# Redesigning a nanobody against a bacterial O-methyltransferase dimerisation domain

The target is a plant O-methyltransferase dimerisation domain-containing protein from Bacteria, possibly one domain of a longer chain.

Target sequence, numbered sequentially: MSTELTPDTIMQLSFGFWSSKILLSAIELGLFTELAKGPQDGESLRSRLELHPRGARDFFDALVSLGMLERQNGWYANTSESDLFLDRAKSSYIGGLLEMCNARLYGHRAT

Starting nanobody, also numbered sequentially rather than by an antibody scheme: QVQLVESGGGLVQAGGSLRLSCAASGRTSSIYAMGWFRQAPGKEREIVGAINWKDGSTYYADSVRGRVTISRDYAQNTVYLQMNSLKPEDTAVYYCAAEPGDNGDPKWVGAGDPYWGQGTQVTVSS

Structure prediction before any mutation:
């Protein structure tokens, strides 16, 4: 009888870690707050967030893959959920809590 | 080709109301949505809101949500922007846009290659 071992459980744990780092980076940058102004093309978004031209598109597309952003014709927008909970201007904002939990876990207090 | 003609702009006191109109002509069957943008002096043009032509669904930017209503008169190929509780920050040139395509979420008006109107000035005095 053959063994049915797969790496699926290990990959799922690894994906969760990477997904969290991508999301927390976007929160730290204020990406969702910027997109609360309305949809923006990728170059405008990159420029306003002062991101390096290399990798910015991949970063935005990763957020789309995670269900945090939507994309059409090279333009990006918040989802309904990210717009409500990750925009710093809204009273429902939870990004500060998420950043605090991350800092406490890794002991970061100063830059 | 689609042509857009805006009207209804003007001067209004803070707290007042204005209704903008945008009449579309030409090959209007080629568009799926129409919307409104505005550009204040020294600022980039920003979406105000949009409406899908087929199902009437709407999108509003956060800065105007609750204070504006977009509606359509399908028979007249006209979209309206009703603006209430106007603030000095709403002072801008308002542009009508029409997005070509088969269908889509109205929030994406402007993301393609839309048709633009000439703009109409709205000035809100304090």
């Amino acid at each position: 009888m053959s063994t049915e071992l797969t790496p699926d459980t290990i990959m799922q744990l690894s994906f969760g870690f990477w997904s969290s780092k991508i999301l927390l980076s976007a929160i730290e940058l204020g990406l969702f707050t910027e997109l609360a102004k309305g949809p923006q093309d990728g170059e405008s978004l990159r420029s306003r967030l002062e991101l390096h031209p290399r990798g910015a598109r991949d970063f935005f597309d990763a957020l789309v893959s995670l269900g945090m952003l939507e994309r059409q014709n090279g333009w990006y927008a918040n989802t309904s959920e990210s717009d409500l909970f990750l925009d710093r201007a809204k009273s429902s904002y939870i990004g500060g809590l998420l950043e605090m939990c991350n800092a406490r876990l890794y002991g970061h207090r100063a830059t | 080709q689609v042509q857009l003609v805006e009207s209804g702009g003007g001067l209004v006191q803070a707290g007042g109301s204005l209704r903008l109109s945008c009449a579309a002509s030409g090959r209007t069957s080629s568009i799926y949505a129409m919307g409104w943008f505005r550009q204040a002096p020294g600022k980039e043009r920003e979406i105000v809101g949009a409406i899908n032509w087929k199902d009437g669904s709407t999108y509003y930017a956060d800065s105007v949500r609750g204070r504006v209503t977009i509606s359509r008169d399908y028979a007249q190929n006209t979209v309206y922007l009703q603006m209430n509780s106007l603030k000095p920050e709403d002072t801008a040139v308002y542009y009508c846009a029409a997005e070509p395509g088969d269908n889509g979420d109205p929030k994406w008006v402007g993301a393609g290659d839309p048709y633009w109107g000439q703009g109409t000035q709205v000035t809100v005095s304090s």

Every structure and every outcome below is computed, not measured: the effect of each sequence change is read from how a structure prediction model rates the interface.

## Step 1: Y32M/A111E

This step changes Y32 in CDR1 to methionine and A111 in CDR3 to glutamate. The double mutant is a far poorer predicted binder than the starting design, which stays the parent.

In the parent, Y32 makes only marginal contact with the target's Q72. A111 does more: it lies against the target's W75, and its backbone hydrogen-bonds to that same residue. With both changes the model no longer settles on a placement, so there are no new contacts to compare. A likely contributor is E111, which puts a longer, charged side chain where a small methyl group sat against an aromatic ring. The two changes are not separated, however.

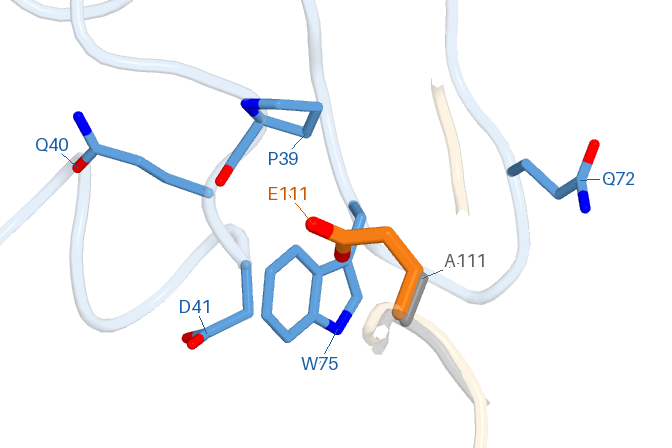
Close-up of A111E laid onto the earlier design's pose, with the old side chain in gray, the new one in orange and target residues P39, Q40, D41, Q72 and W75 in blue. In every panel, a dashed line is a polar contact in that particular model; the text counts only contacts that most of the models share.

## Step 2: Y32S/K107Y

Here Y32 becomes serine and K107, in CDR3, becomes tyrosine. Predicted affinity falls sharply, and the parent is unchanged.

K107 forms a salt bridge with the target's E70. Tyrosine carries no positive charge, so it cannot replace that pairing, which may be why the model loses its grip on the complex. Y32 has little contact to lose, but serine is also much smaller than tyrosine, and the pair was tested only together. The share of each change stays open.

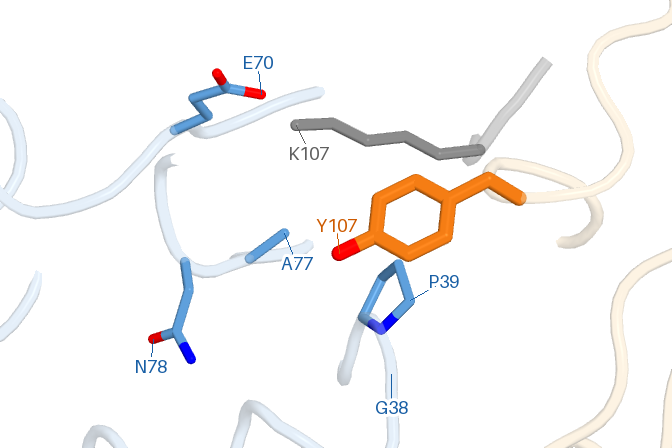
Close-up of K107Y, with target residues G38, P39, E70, A77 and N78.

## Step 3: K107R/A111D

Both changes fall in CDR3: K107 to arginine and A111 to aspartate. The modelled interface deteriorates badly, and the starting design remains the parent.

Arginine keeps the positive charge that faces the target's E70, so the loss is not easily put down to charge at 107. Aspartate at 111 is the more drastic swap, placing a negative charge where alanine rests on W75. That makes it the likelier culprit, though only by inference, since no reliable arrangement remains in which to inspect either residue.

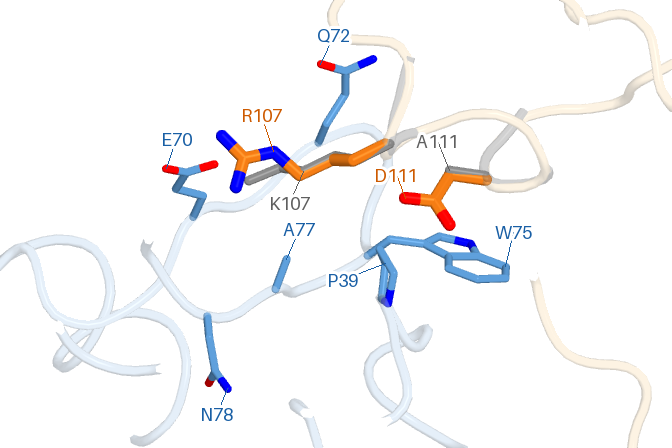
Close-up of K107R and A111D laid onto the earlier design's pose, with target residues P39, E70, Q72, W75, A77 and N78.

## Step 4: Y59W/E99A

Y59 in CDR2 becomes tryptophan, and E99 at the start of CDR3 becomes alanine. Together they make a better predicted binder, and this design becomes the parent.

Y59 only grazes the target's G38 and P39; W59 lies firmly against both. The larger aromatic surface plausibly suits this loop. Position 99 has no lasting contact with the target before or after, so the contacts assign it no role, though they do not rule one out. Elsewhere, K107 now also rests on P39, while the backbone hydrogen bond from A111 to W75 disappears. The gain therefore comes despite one lost bond.

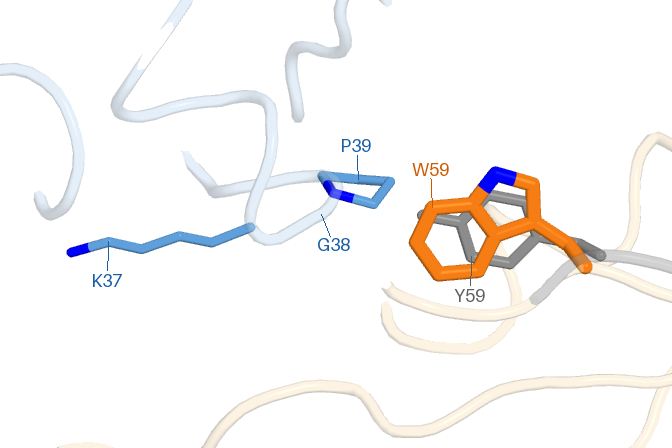
Close-up of Y59W, with target residues K37, G38 and P39.

## Step 5: K107Y/G110Y

Two CDR3 residues, K107 and G110, both become tyrosine. By the score the result is far inferior to the parent, which is kept.

K107 has two jobs here, a salt bridge with the target's E70 and contact with P39. Tyrosine could still offer surface to the proline but not charge to the glutamate. G110 lies close to W75 with very little contact, and tyrosine adds a great deal of bulk there. Either effect could unsettle the complex; with no dependable pose, the model does not say which one does.

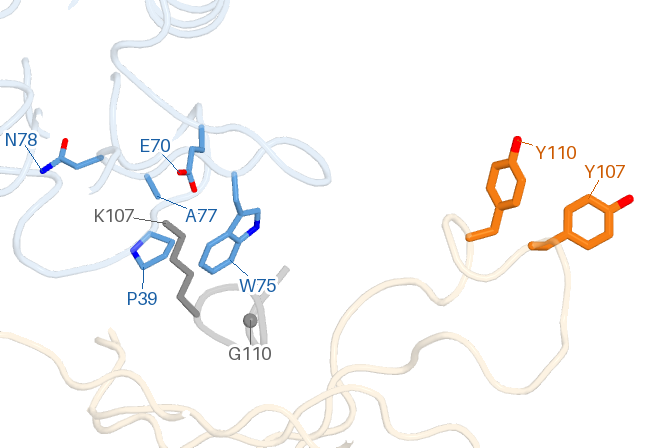
Close-up of K107Y and G110Y laid onto the earlier design's pose, with target residues P39, E70, W75, A77 and N78.

## Step 6: N103T/G110A

In CDR3, N103 becomes threonine and G110 becomes alanine. The pair is predicted to be helpful, and it is carried forward as the new parent.

N103 has no settled contact with the target, whereas T103 forms a hydrogen bond from its backbone to Q72. At 110, the added methyl group turns a faint touch on W75 into real contact, a modest gain in nonpolar surface beside an aromatic ring. The neighbouring A111 also gains a backbone hydrogen bond, this time to N73. These new contacts fit the improvement, but the credit belongs to the pair.

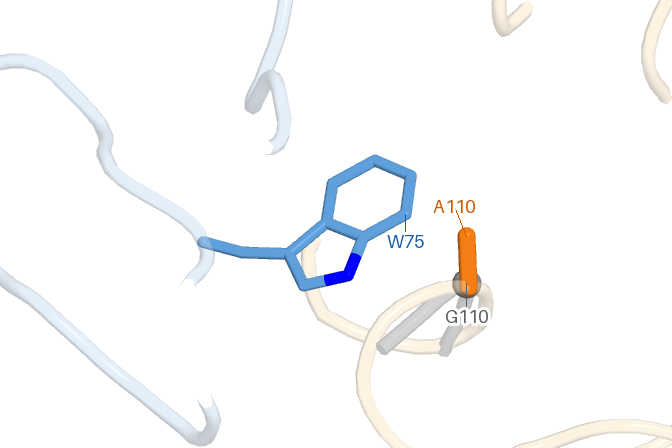
Close-up of G110A, with target residue W75.

## Step 7: W59L/A111L

Leucine replaces both W59 in CDR2 and A111 in CDR3. Predicted affinity drops a long way, and the parent stands.

W59 covers the target's G38 and P39, and leucine, though nonpolar, is smaller and not aromatic. A111 sits on W75 and hydrogen-bonds to N73 through its backbone; leucine is bulkier and may not fit in that space. The model finds no trustworthy pose for the double mutant, so the damage cannot be divided between the two sites.

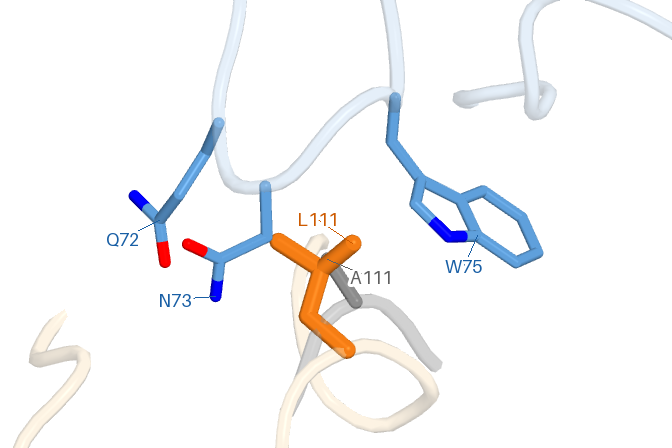
Close-up of A111L laid onto the earlier design's pose, with target residues Q72, N73 and W75.

## Step 8: K107R/W108R

K107 and W108, side by side in CDR3, both become arginine. The change is predicted to be very harmful, and the parent is retained.

W108 has the broadest contact of any binder residue: it lies against the target's P39, E70, R71, Q72, W75, Y76 and A77. Arginine replaces that aromatic surface with a flexible, positively charged chain, close to the target's own R71. Because K107R preserves charge, the loss of the tryptophan looks the more probable cause, although the two changes arrive together and the binding arrangement is lost.

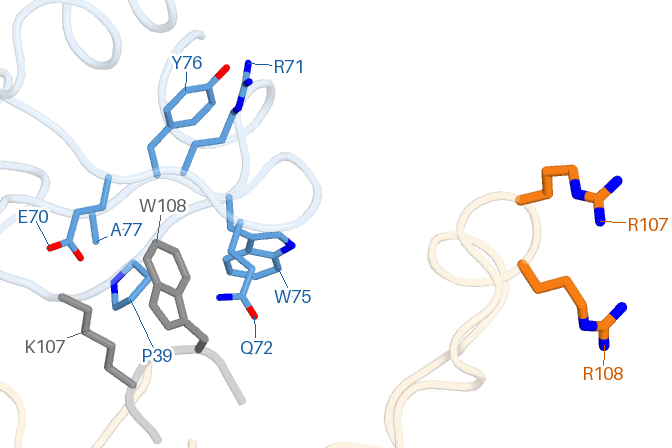
Close-up of W108R and K107R laid onto the earlier design's pose, with target residues P39, E70, R71, Q72, W75, Y76 and A77.

## Step 9: G101K/T103V

G101 becomes lysine and T103 becomes valine, both in CDR3. The modelled interface improves, and this version becomes the parent.

The contacts explain little of it. Position 101 has no stable contact with the target either way. At 103, the backbone hydrogen bond to Q72 is present with threonine and with valine alike, as expected of a bond that does not use the side chain. What the step does show is that a nonpolar side chain at 103 is compatible with that bond.

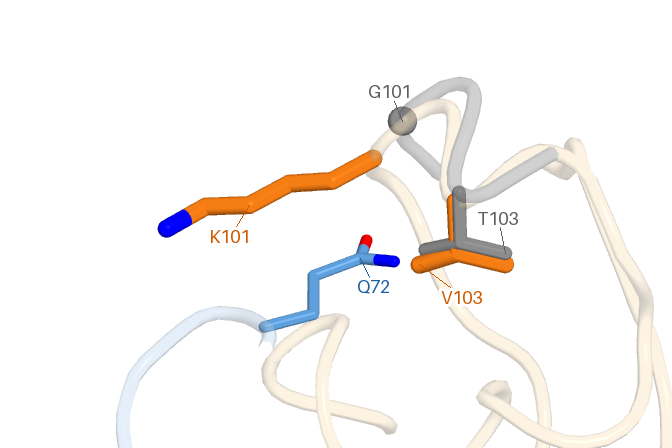
Close-up of T103V and G101K, with target residue Q72.

## Step 10: K107R/A110G

K107 becomes arginine, and A110 returns to the glycine of the starting design. The outcome is about level with the parent; the pair is predicted to be harmless but is not adopted.

R107 keeps everything K107 has, the salt bridge with the target's E70 and the contact with P39, and its side chain adds a hydrogen bond to the backbone of N78. G110, meanwhile, falls back to a faint touch on W75. A gain at one site may be offsetting a loss at the other. At the least, arginine at 107 is tolerated in this setting.

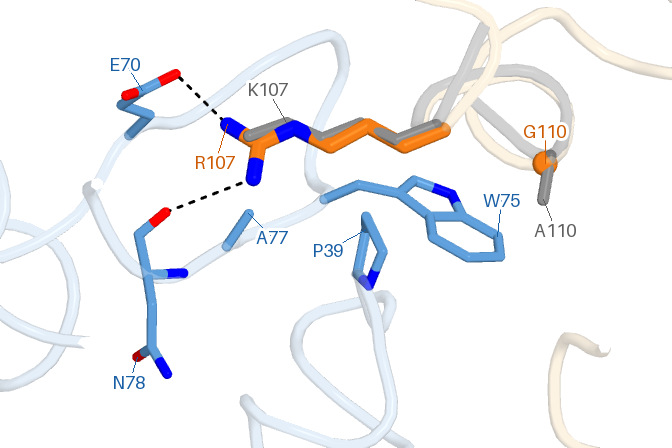
Close-up of K107R and A110G, with target residues P39, E70, W75, A77 and N78.

## Step 11: V103N/A110V

V103 becomes asparagine, the residue the starting design had there, and A110 becomes valine. This is a poorer predicted binder, so the parent holds.

On paper N103 looks richer: it retains the backbone hydrogen bond to Q72, adds contact with that residue and gains a hydrogen bond to N73. V110 still rests on W75. Yet the score falls, and the only recorded loss is distant, where framework residue E44 no longer lies against the target's R48. The local contacts do not account for the result, a reminder that more contacts need not mean a better prediction.

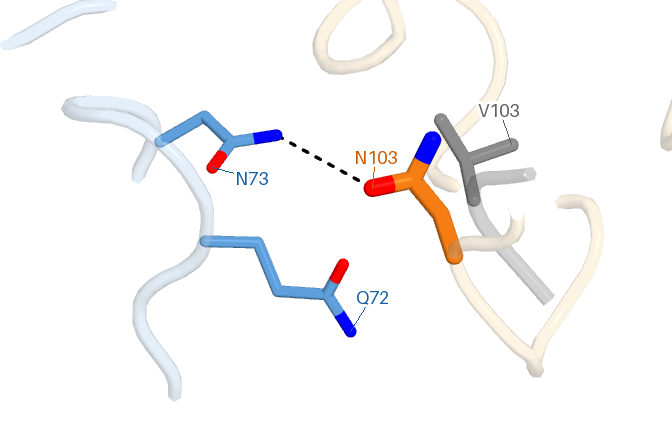
Close-up of V103N, with target residues Q72 and N73.

## Step 12: W59Y/V103P

W59 reverts to the original tyrosine, and V103 becomes proline. The design is inferior to the parent by the score and is set aside.

In the parent, W59 sits against the target's G38. Y59 makes only slight contact with G38 and P39, much as it did at the start, so the reduced aromatic surface is a reasonable explanation. P103 preserves the backbone hydrogen bond to Q72, which means the visible loss is at 59. Even so, proline's rigidity could carry a cost that the contacts do not reveal.

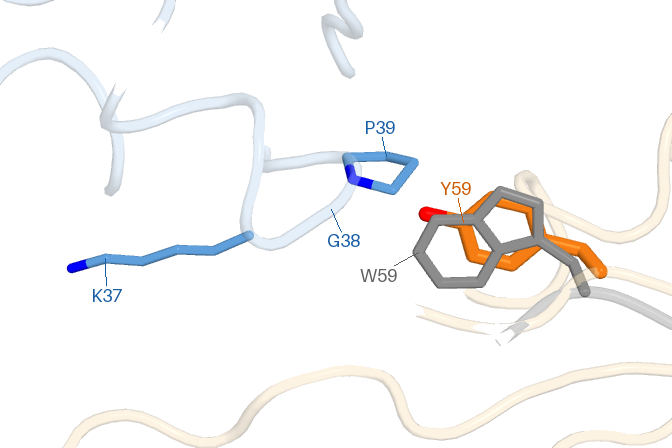
Close-up of W59Y, with target residues K37, G38 and P39.

## Step 13: V103K/A110Y

V103 becomes lysine and A110 becomes tyrosine. Predicted affinity falls heavily, and the parent is unchanged.

V103 contributes a backbone hydrogen bond to Q72, and A110 a small contact with W75. Tyrosine is far larger than alanine, so crowding near W75 is one possible reason for the collapse. Lysine also brings a charge to 103 in place of a nonpolar side chain. The model cannot place this variant with any assurance, and nothing here separates the two effects.

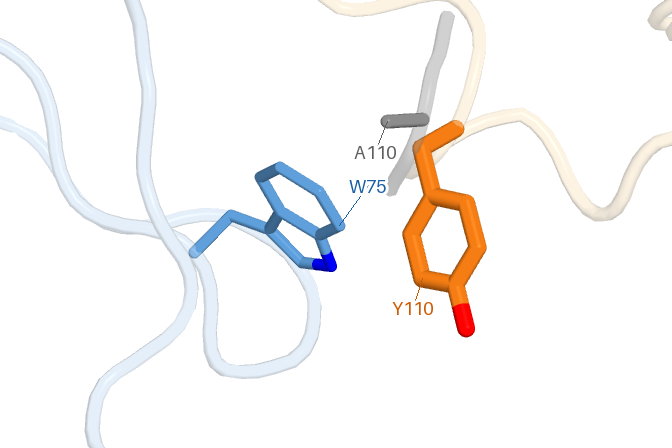
Close-up of A110Y, with target residue W75.

## Step 14: V103L/A110F

V103 becomes leucine and A110 becomes phenylalanine. This pair is a far poorer predicted binder, and the parent remains in place.

Leucine is a mild substitution for valine, nonpolar and only slightly larger. Phenylalanine for alanine is a much greater jump in size, against the same W75 surface. Bulk at 110 is therefore the more likely problem, and since phenylalanine is wholly nonpolar, polarity there would not explain it. The inference is still tentative, because no firm pose survives to test it.

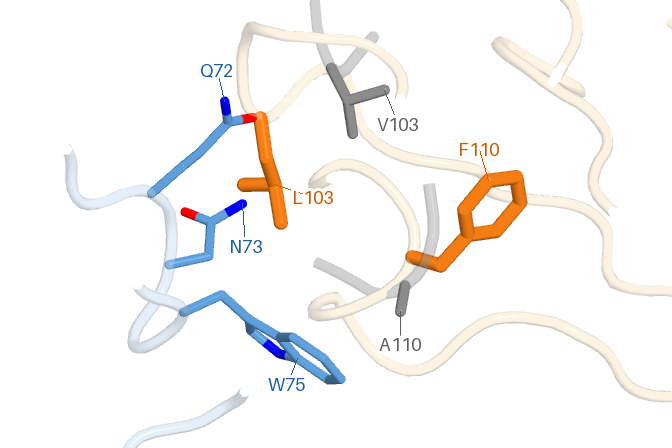
Close-up of V103L and A110F laid onto the earlier design's pose, with target residues Q72, N73 and W75.

## Step 15: K107Y/W108Y

K107 and W108 both become tyrosine. The modelled interface deteriorates severely, and the parent is kept.

Tyrosine at 108 is still aromatic, but smaller than the tryptophan that spans the target from P39 to A77. At 107, the positive charge opposite E70 is gone. The step thus reduces the largest contact and removes a salt bridge at once. Either loss might matter, and the result does not show whether tyrosine at 108 would be acceptable alone.

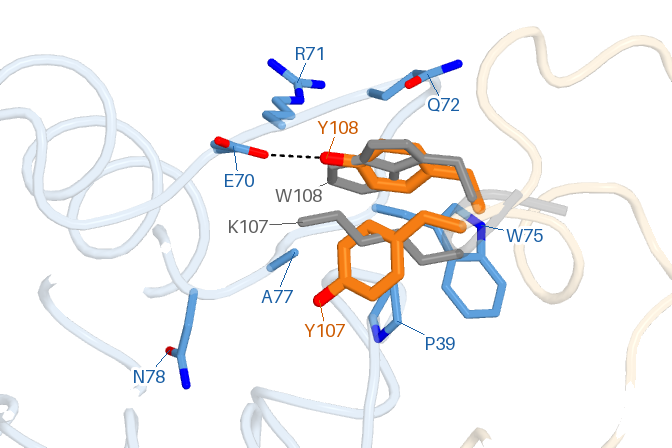
Close-up of W108Y and K107Y, with target residues P39, E70, R71, Q72, W75, A77 and N78.

## Step 16: K107Y/W108Q

K107 again becomes tyrosine, this time with W108 changed to glutamine. The outcome is much inferior to the parent, which carries on.

Glutamine is polar and has no ring, so it can offer little of the nonpolar surface that W108 sets against the target's P39, W75, Y76 and A77. The charge partner for E70 is missing as well. Both losses point the same way, and the model's uncertainty about the whole complex leaves them entangled.

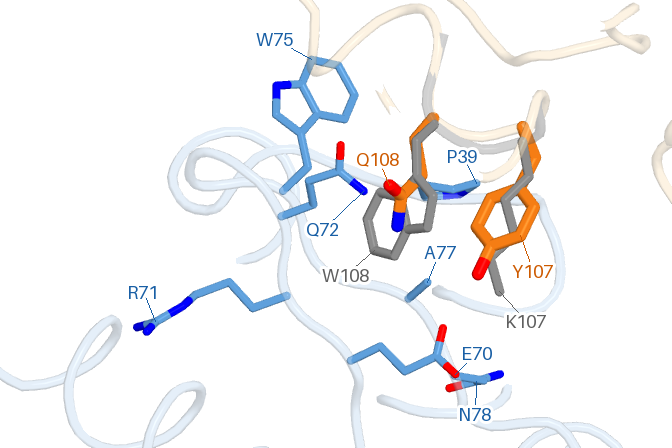
Close-up of W108Q and K107Y laid onto the earlier design's pose, with target residues P39, E70, R71, Q72, W75, A77 and N78.

## Step 17: W59Y/A110T

W59 becomes tyrosine and A110 becomes threonine. The pair is predicted to be strongly harmful, and the parent stays.

Here a pose can be read. Y59 loses its lasting contact with the target altogether, and K107 no longer rests on P39, so the binder's hold on the 38–39 loop weakens. T110 still lies against W75, and A111 gains contact with Q72, but these do not make up the difference. The lost loop contacts fit the poor result, though threonine's part in it is not isolated.

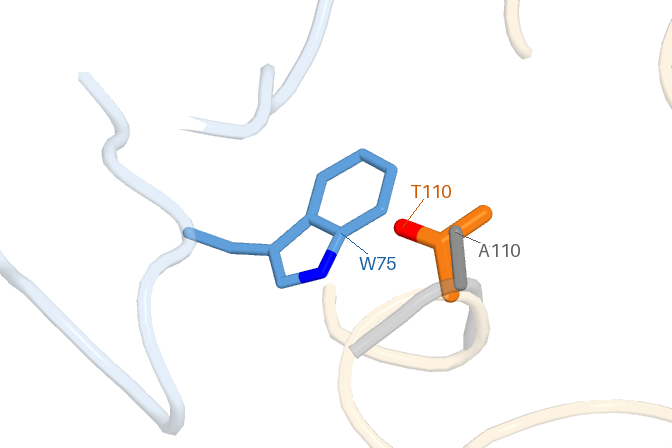
Close-up of A110T, with target residue W75.

## Step 18: A110W/A111V

A110 becomes tryptophan and its neighbour A111 becomes valine. Predicted affinity falls steeply, and the parent is not replaced.

Both alanines rest on W75, and A111 also holds N73 through a backbone hydrogen bond. Tryptophan is the largest side chain available, and valine adds bulk right beside it. Crowding is the simplest inference. The model gives no settled arrangement, so whether valine alone would be tolerated at 111 is unknown.

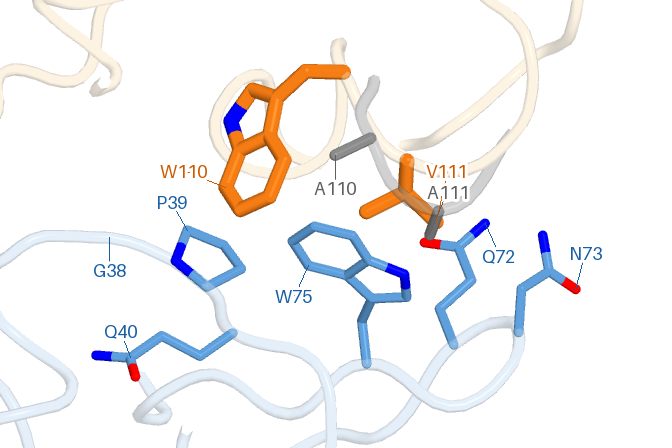
Close-up of A111V and A110W, with target residues G38, P39, Q40, Q72, N73 and W75.

## Step 19: A110I/A111Q

A110 becomes isoleucine and A111 becomes glutamine. This too is a far poorer predicted binder, and the parent is left as it was.

The same two small contacts on W75 are replaced, now by a branched nonpolar side chain and a longer polar one. Both are considerably larger than alanine, which again suggests limited room. As before, the backbone bond from 111 to N73 cannot be traced in an unreliable pose, and the two changes share the blame.

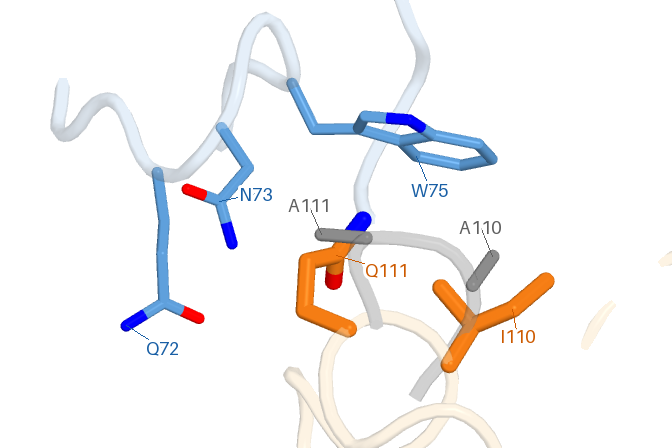
Close-up of A111Q and A110I, with target residues Q72, N73 and W75.

## The best design

The best design is the parent set at G101K/T103V. It differs from the start by Y59W, E99A, G101K, N103V and G110A, and is predicted to be far better, with a confident modelled interface.

Final nanobody: QVQLVESGGGLVQAGGSLRLSCAASGRTSSIYAMGWFRQAPGKEREIVGAINWKDGSTWYADSVRGRVTISRDYAQNTVYLQMNSLKPEDTAVYYCAAAPKDVGDPKWVAAGDPYWGQGTQVTVSS

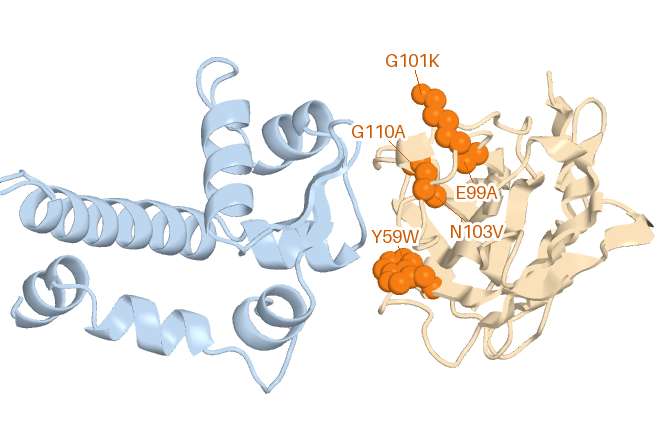
The whole final complex, with the target in pale blue, the binder in pale orange and the side chains that differ from the start as orange spheres.

## What this target wants from a binder

The predictions favor a CDR3 centred on W108, whose broad aromatic surface covers P39 and the target's strand residues from E70 to A77. Arginine, tyrosine and glutamine there all come with large predicted losses, though always alongside a change at 107.

Next to it, position 107 wants a positive charge to pair with E70. Lysine serves, and arginine matches it in one setting. Tyrosine fails in every pairing tried.

Beside W75, small side chains are favored. At 110, alanine belongs to an improving pair and glycine to a neutral one; valine appears in a poorer design, and threonine, isoleucine and the large aromatics in much poorer ones. At 111, every replacement for alanine, whether charged, polar or nonpolar, accompanies a large loss. None of these was tested alone, so limited space is a consistent reading rather than a proven one.

At 103, what recurs is a backbone hydrogen bond to Q72, seen with threonine, valine, asparagine and proline. Valine is in the best design, but extra polar contacts from asparagine do not bring a better score.

Position 59 in CDR2 favors tryptophan against the G38–P39 loop. Both returns to tyrosine coincide with poorer predictions, and leucine with a much poorer one.

The framework helps too, with E44 paired to R48, R45 bonded to R48 through its backbone, and D62 paired to K90. D62 also sits near the like charges of D83 and D87, so added negative charge there looks unwise. None of these framework positions was varied, so their value is inferred from contacts alone.